User: The target is an XRE family transcriptional regulator from Bifidobacterium: MVNQESTTKQVANKIAAALEAAKRSVKWLSDQSGTPYVTLRRQLSGKASISIGQIAVYADCLRVEPMSMLPDSFIALADKEAA

The starting antibody Fv, numbered sequentially along its heavy (HC) and light (LC) chains, is: VH: EVQLVESGGGLVQPGGSLRLSCAASGFTFSNYDMNWVRQAPGKGLEWVGEIHAKLFDYTTHYAESVKGRFTISRDDSKNSLYLQMNSLKTEDTAVYYCARGEPVPLGYYDPNYDEGPWGQGTTVTVSS VL: DIVMTQTPLSLSVTPGQPASISCKSSQSLVDSNGIIYLNWVLQKPGQSPQRLIYENSNRDSGVPDRFSGSGSGTDFTLKISRVEAEDVGVYYCMQDDDHWTFGQGTKLEIK

The two are predicted to dock like this:
Amino acid sequence: MVNQESTTKQVANKIAAALEAAKRSVKWLSDQSGTPYVTLRRQLSGKASISIGQIAVYADCLRVEPMSMLPDSFIALADKEAA
Amino acid sequence: EVQLVESGGGLVQPGGSLRLSCAASGFTFSNYDMNWVRQAPGKGLEWVGEIHAKLFDYTTHYAESVKGRFTISRDDSKNSLYLQMNSLKTEDTAVYYCARGEPVPLGYYDPNYDEGPWGQGTTVTVSS
Amino acid sequence: DIVMTQTPLSLSVTPGQPASISCKSSQSLVDSNGIIYLNWVLQKPGQSPQRLIYENSNRDSGVPDRFSGSGSGTDFTLKISRVEAEDVGVYYCMQDDDHWTFGQGTKLEIK
């Protein structure tokens, strides 16, 4: 079972995975999103929070659904509400 | 057990070159930034430079005193960190340590992510 | 570069007495989550450095609980509640917020 202890780390991991899949750098995301590189590095290191607005901006830059960037608990809850 | 083992130190003349290695074991090397730190005889610790993990583009940063002369590289497939030192000066004489830096997101799942291992050091002497 | 300033640079302590080492950074080391990028490192005589404390207050595995870190912002303190002979060595504060920078070191001796 995957150990997912923090929602901040879950979101950071999902963004990092999307960058790897798109073959884009963290510097590229910093430039596209306007988030300073050091800030983005801390967010992706799990040491700084990532706001919902920033998640939407990063998802838009990466051309992925914003919902795919949310913690698993948010996704599971949203699915239940849609049903 | 987390281990970092430096090697490649030795005696070299000013203007010479030397390549140091750091062999890592007991953790997922590719999930961590890595650092070189040195200590001149009788002096304090001095940061030499860093190399970030692949997620952060393997970017490197160097102390001003070594910029342009030293190059840090890594080979994740060999769990190895390297320091190429060129145009060596007598003031580069020191014990050189490798040290594990920040974990990237997946590194937080390592059971030892909150440890700060240092190697035993390797000695570089730059003398005529 | 973040400058780290350590005081005192040398400290002689009677065994069993407390010791305190101060460290000042040229800028705040606290992020928006309250995480503090301040570490304490000990180098015992003839040995390589070893980290004692990370994120200002967390002891590494095997570090005795007589060692504690405190402070915030730009002012930090390492305290040893009861100094023992094995505690001799040079103590460095180190920031890992923007690259690494070290304080000058504090040599702890038993008097």

Model: All structures and binding changes discussed here are computed predictions, not experimental observations.

User: What do HC Phe56Trp and LC Tyr37Gln do?

Model: They are predicted to be very damaging, so the start remains the working design. HC Phe56 sits against target Val26, Arg41 and Leu44, and LC Tyr37 against target Lys47. Tryptophan may be too bulky and glutamine gives up a ring, but the candidate has no reliable pose to confirm either explanation.

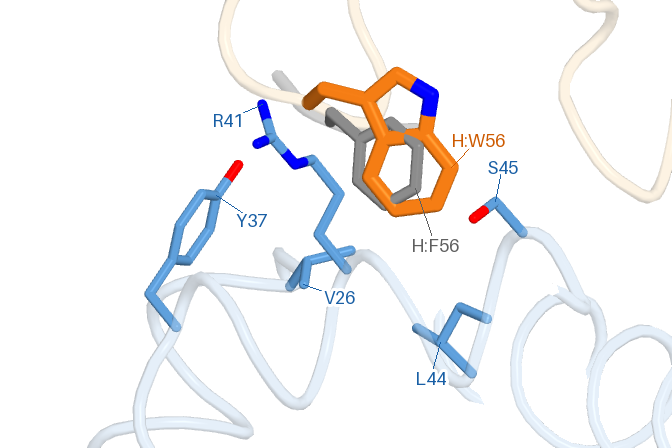
HC Phe56Trp, old side chain gray and new orange, with target Val26, Arg41 and Leu44 in blue. Here and below, any dashes link polar atoms that lie close in one sampled model; some don't hold up in repeat predictions, and the text doesn't count them.

User: What about HC His52Glu with HC Tyr108Ser?

Model: The pair is predicted to be tolerated, without gain, and is not kept. HC Glu52 retains histidine's contact with target Arg41 and adds a salt bridge. HC Ser108 loses tyrosine's packing against target Lys9 and hydrogen bond to the Ser45 backbone. The effects may cancel.

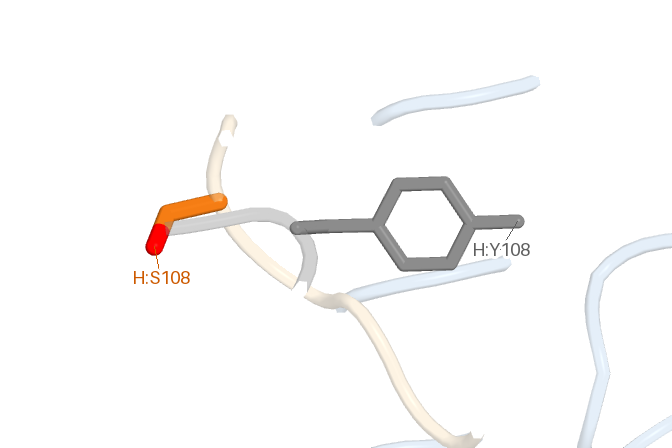
HC Tyr108Ser, with the old binder overlaid on the new pose and no target residue near enough to draw.

User: And HC Phe56Ser with LC Ser32Gly?

Model: This candidate is expected to reduce affinity sharply and is dropped. Its placement is uncertain, but serine probably cannot fill the phenyl ring's space among target Val26, Arg41 and Leu44. LC Ser32 only grazes target Ala48 and Ser49, though glycine could loosen its loop.

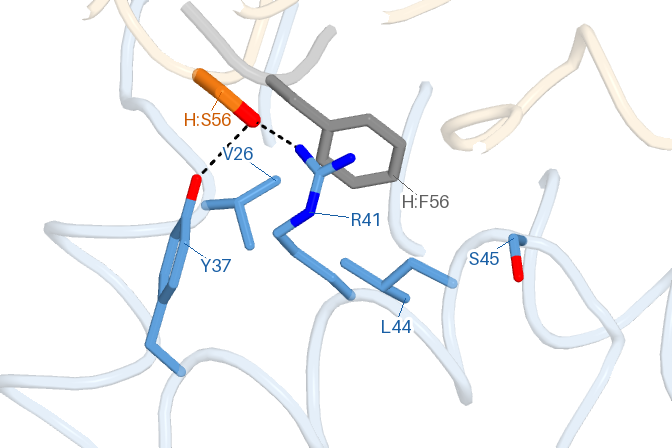
HC Phe56Ser beside target Val26, Arg41 and Leu44.

User: How do HC Asp33Glu and HC Leu55Ile fare?

Model: They are inferior by the score, so the working design stands. HC Asp33 has no stable target contact, while HC Leu55 rests on target Ala16 and Val26. Both substitutions preserve chemistry and alter shape, and without a dependable pose neither can be blamed.

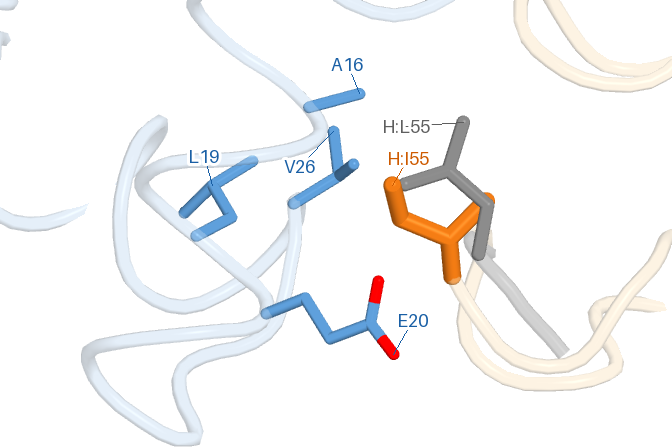
HC Leu55Ile near target Ala16, Leu19 and Val26.

User: What happens with HC Phe56Ile and HC Tyr109His?

Model: The calculation strongly disfavors them, and both are discarded. No clear binding mode emerges. HC Tyr109 has no lasting target contact, so suspicion falls on isoleucine, which may fit target Val26, Arg41 and Leu44 less well than a flat ring.

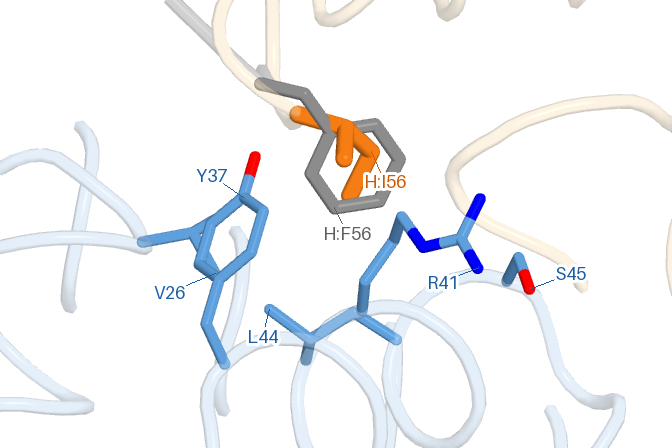
HC Phe56Ile with target Val26, Arg41 and Leu44.

User: And HC Asp57Ser with LC Ile35Trp?

Model: These are expected to hurt badly and are not adopted. HC Asp57 only brushes target Ser25, Val26, Lys27 and Tyr37, and LC Ile35 has no consistent partner. The candidate cannot be placed reliably, and those sparse contacts do not explain the loss.

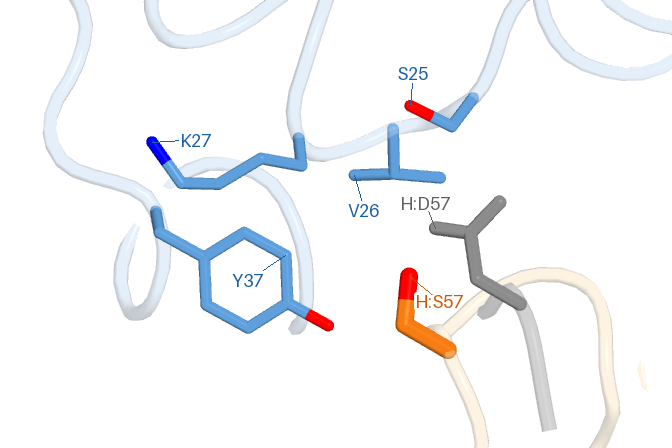
HC Asp57Ser near target Ser25, Lys27 and Tyr37.

User: What about HC Thr59Tyr with HC Tyr109Ile?

Model: This candidate is expected to enhance affinity greatly and becomes the working design. Threonine hardly reaches target Tyr37, whereas the larger, aromatic HC Tyr59 lies against it. Nearby, HC Leu55 shifts from target Ala16 to Leu19 and forms a backbone-to-backbone hydrogen bond with target Val26, while HC Asp57 hydrogen-bonds to target Ser25. The loop seems better seated. HC position 109 still lacks stable contact but may contribute indirectly.

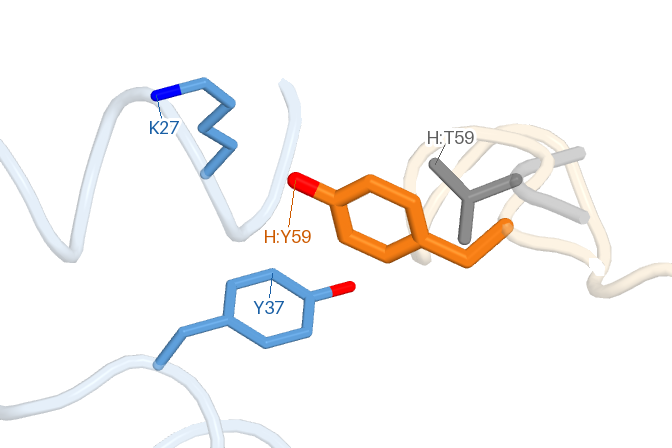
HC Thr59Tyr beside target Lys27 and Tyr37.

User: How do HC Tyr59Glu and LC Ile35Tyr compare?

Model: They are far inferior by the score and are set aside. LC Tyr35 reaches target Lys9, where isoleucine only skims target Glu5. However, HC Glu59 gives up the packing against target Tyr37, and its loop loses hydrogen bonds to target Ser25, Val26 and Lys27, suggesting that the ring supports its neighbors.

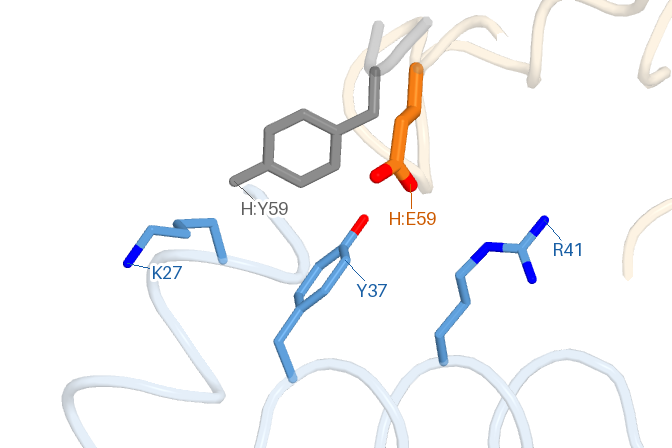
HC Tyr59Glu with target Lys27, Tyr37 and Arg41.

User: What does HC Phe56Ile do alongside LC Ile35Lys?

Model: The combination is predicted to be severely damaging, so nothing carries forward. The ring against target Val26, Arg41 and Leu44 is gone, and no trustworthy pose remains. LC Ile35 lies near target Glu5, but any attraction lysine offers there appears insufficient.

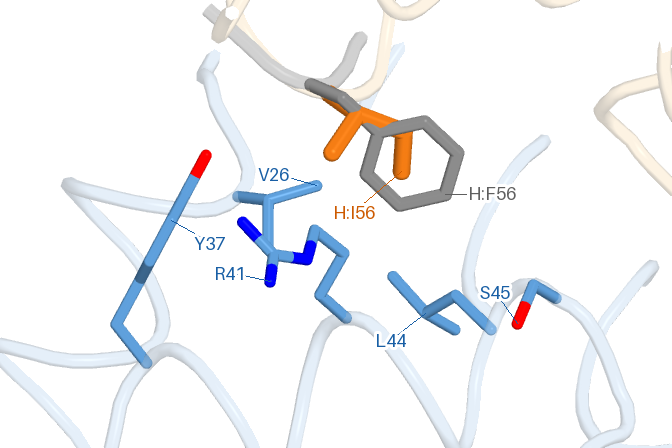
HC Phe56Ile among target Val26, Tyr37, Arg41 and Leu44.

User: And LC Ser32Val with LC Tyr37Asp?

Model: These are predicted to be advantageous, and both join the working design. LC Val32 turns serine's glancing contact into packing against target Ala48, a suitable nonpolar partner. LC Asp37 replaces ring contact with a salt bridge to target Lys47. Either or both could supply the gain.

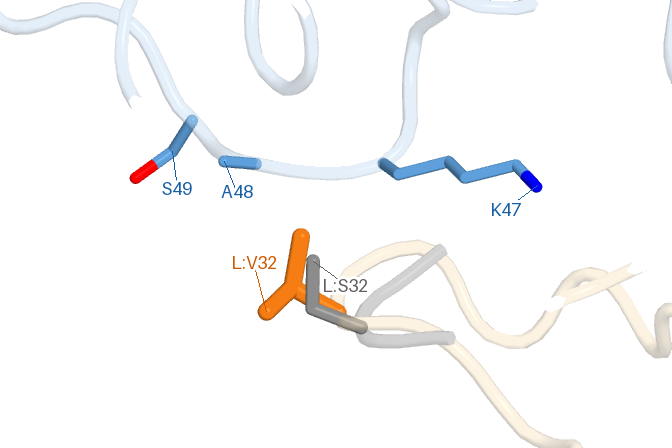
LC Ser32Val beside target Lys47, Ala48 and Ser49.

User: What about HC Leu55Ile with LC Asp31Asn?

Model: The calculation favors this candidate, making it the working design. HC Ile55 contacts target Ala16 and Leu19 instead of Leu19 and Val26, keeping the backbone bond to Val26. LC Asn31 touches target Lys47 as aspartate does. HC Leu106 also gains target Ala16, and the LC Asp97 backbone bonds to target Arg42. The earlier loss with HC Leu55Ile may therefore reflect its companion substitution or different surroundings.

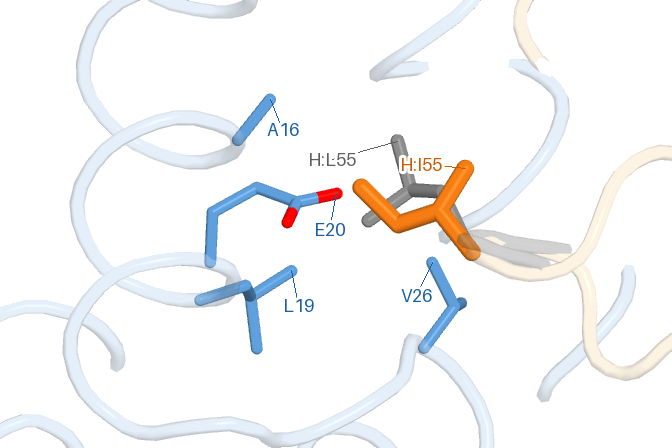
HC Leu55Ile with target Ala16, Leu19 and Val26.

User: How do HC His52Phe and LC Asn31Asp fare?

Model: They are about level by the score, leaving the working design unchanged. Either HC ring lies against target Arg41, and either LC side chain against target Lys47. A new salt bridge from HC Asp33 to target Arg41 may offset contacts lost at target Ala16, Tyr37 and Arg42.

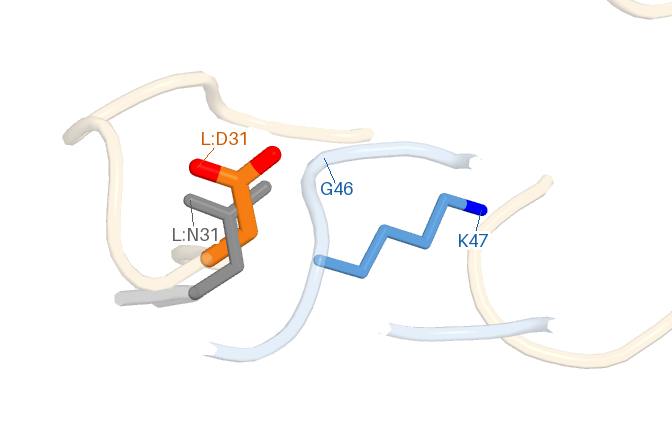
LC Asn31Asp near target Gly46 and Lys47.

User: And LC Asn33Asp with LC Asp97Leu?

Model: They are expected to reduce affinity substantially and are rejected. LC position 33 trades a hydrogen bond to the target Gly46 backbone for one to target Thr8. Uncharged LC Leu97 loses the salt bridge and backbone bond to target Arg42, and HC Glu102 loses its bridge to target Lys47. Poorer charge pairing is a plausible cause.

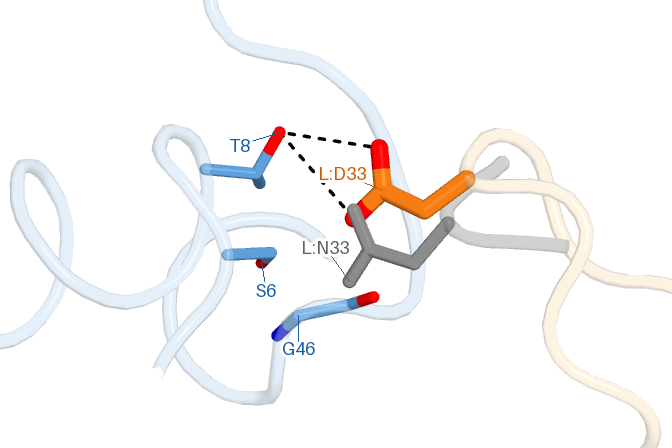
LC Asn33Asp beside target Thr8 and Gly46.

User: What happens with HC Pro105Val and LC Val32Leu?

Model: This candidate is heavily disfavored by the calculation and is dropped. HC Pro105 nestles against target Ala16 and Leu44, whereas valine meets target Asn13. LC Val32 spans target Lys47, Ala48 and Ser49, but leucine keeps only Ala48. Both sites may depend on shape as well as nonpolar character.

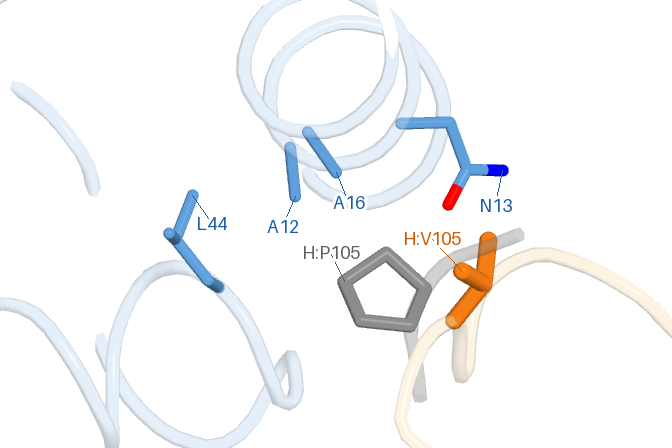
HC Pro105Val with target Asn13, Ala16 and Leu44.

User: What about HC Leu106Gly with LC Asn33Ser?

Model: They are predicted to be tolerated but no better, so neither is kept. Glycine exchanges leucine's contacts with target Asn13, Ala16 and Ala17 for a backbone hydrogen bond to Asn13. Serine preserves asparagine's bond to the target Gly46 backbone. LC Asp37 loses its salt bridge to target Lys47, and the contacts leave unclear why these losses cost so little.

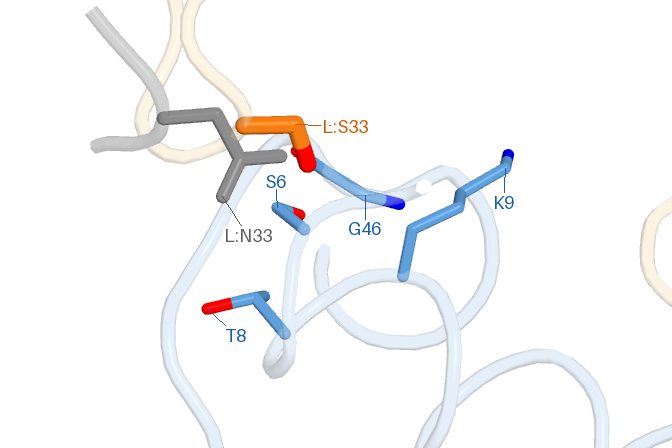
LC Asn33Ser near target Thr8, Lys9 and Gly46.

User: And HC Phe56Met with HC Asp57Glu?

Model: Together they are expected to hurt greatly, and the working design stays. Methionine removes the ring beside target Val26, Arg41 and Leu44. HC Asp57 hydrogen-bonds to target Ser25, Tyr37 and the Lys27 backbone, an arrangement the longer glutamate may overshoot. No credible pose is available to check this.

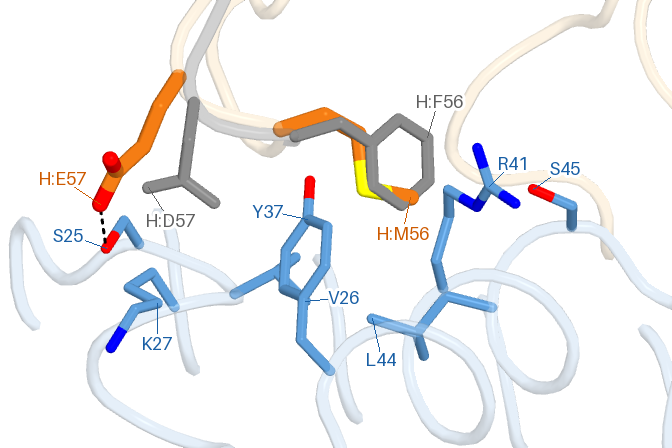
HC Phe56Met and HC Asp57Glu with target Ser25, Val26, Lys27, Tyr37, Arg41 and Leu44.

User: How do HC Phe56Leu and LC Asn33Thr compare?

Model: They are far inferior by the score and are not retained. The binding geometry is unresolved. Leucine may not reproduce phenylalanine's broad contact with target Val26, Arg41 and Leu44, and branched threonine could disturb the bond to target Gly46.

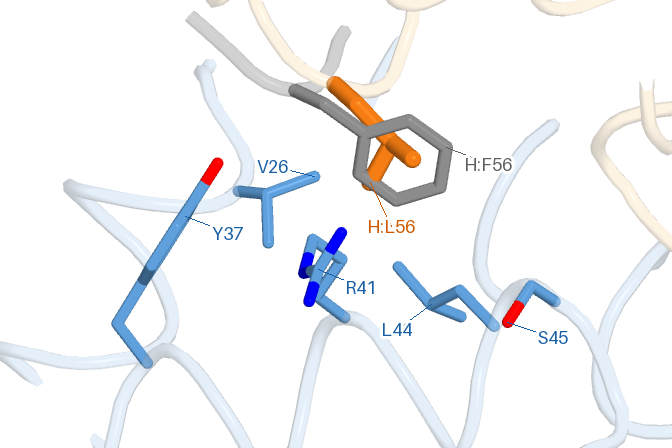
HC Phe56Leu beside target Val26, Arg41 and Leu44.

User: What about HC Pro105Gln with LC Asp97Tyr?

Model: This pair is predicted to be highly damaging and is discarded. Glutamine puts a flexible polar group where proline meets target Ala16 and Leu44, and tyrosine removes the charge paired with target Arg42. With no convincing pose, either remains a possible cause.

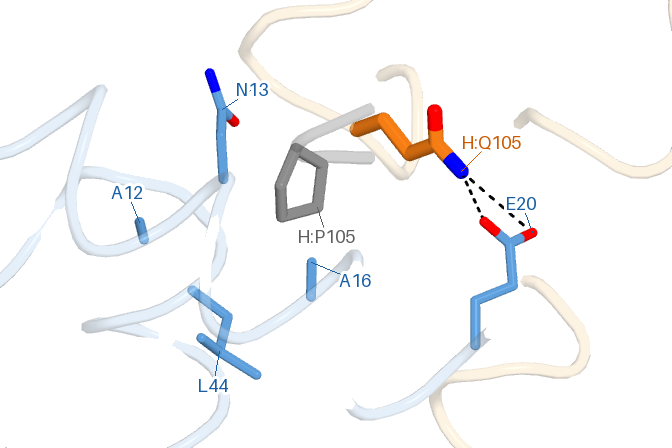
HC Pro105Gln near target Asn13, Ala16 and Leu44.

User: Which design comes out best overall?

Model: The working design carrying HC Leu55Ile, Thr59Tyr and Tyr109Ile with LC Asp31Asn, Ser32Val and Tyr37Asp. It is far superior to the start by the score, and its interface is predicted with confidence.

Its sequence is: VH: EVQLVESGGGLVQPGGSLRLSCAASGFTFSNYDMNWVRQAPGKGLEWVGEIHAKIFDYYTHYAESVKGRFTISRDDSKNSLYLQMNSLKTEDTAVYYCARGEPVPLGYIDPNYDEGPWGQGTTVTVSS VL: DIVMTQTPLSLSVTPGQPASISCKSSQSLVNVNGIIDLNWVLQKPGQSPQRLIYENSNRDSGVPDRFSGSGSGTDFTLKISRVEAEDVGVYYCMQDDDHWTFGQGTKLEIK

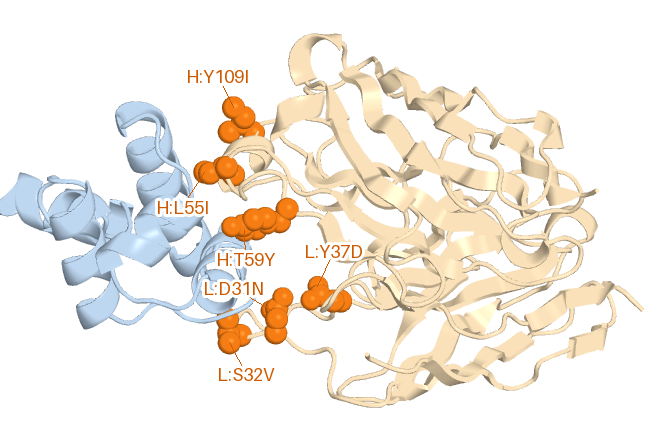
The final complex, target pale blue and binder pale orange, with side chains that differ from the start as orange spheres.

User: What does this target want from a binder?

Model: The predictions favor a closely fitted nonpolar center: HC Phe56 against target Val26, Arg41 and Leu44, compact HC Pro105 against target Ala16 and Leu44, and aliphatic HC Ile55 against target Ala16 and Leu19. Beside it, they favor aromatic HC Tyr59 on target Tyr37 and short, polar HC Asp57 bonding to target Ser25, Lys27 and Tyr37.

Acidic side chains suit the target's basic ones, with LC Asp97 meeting target Arg42, and LC Asp37 and HC Glu102 meeting target Lys47. Small, nonpolar LC Val32 covers target Ala48, and a small hydrogen-bond donor at LC position 33 reaches target Gly46. HC positions 52, 106 and 108 appear more forgiving.

Because substitutions come in pairs, individual roles are inferred. Still, the predictions argue against removing the charge of LC Asp97 or replacing HC Pro105 or HC Asp57, and most consistently against replacing HC Phe56, even with another hydrophobic residue.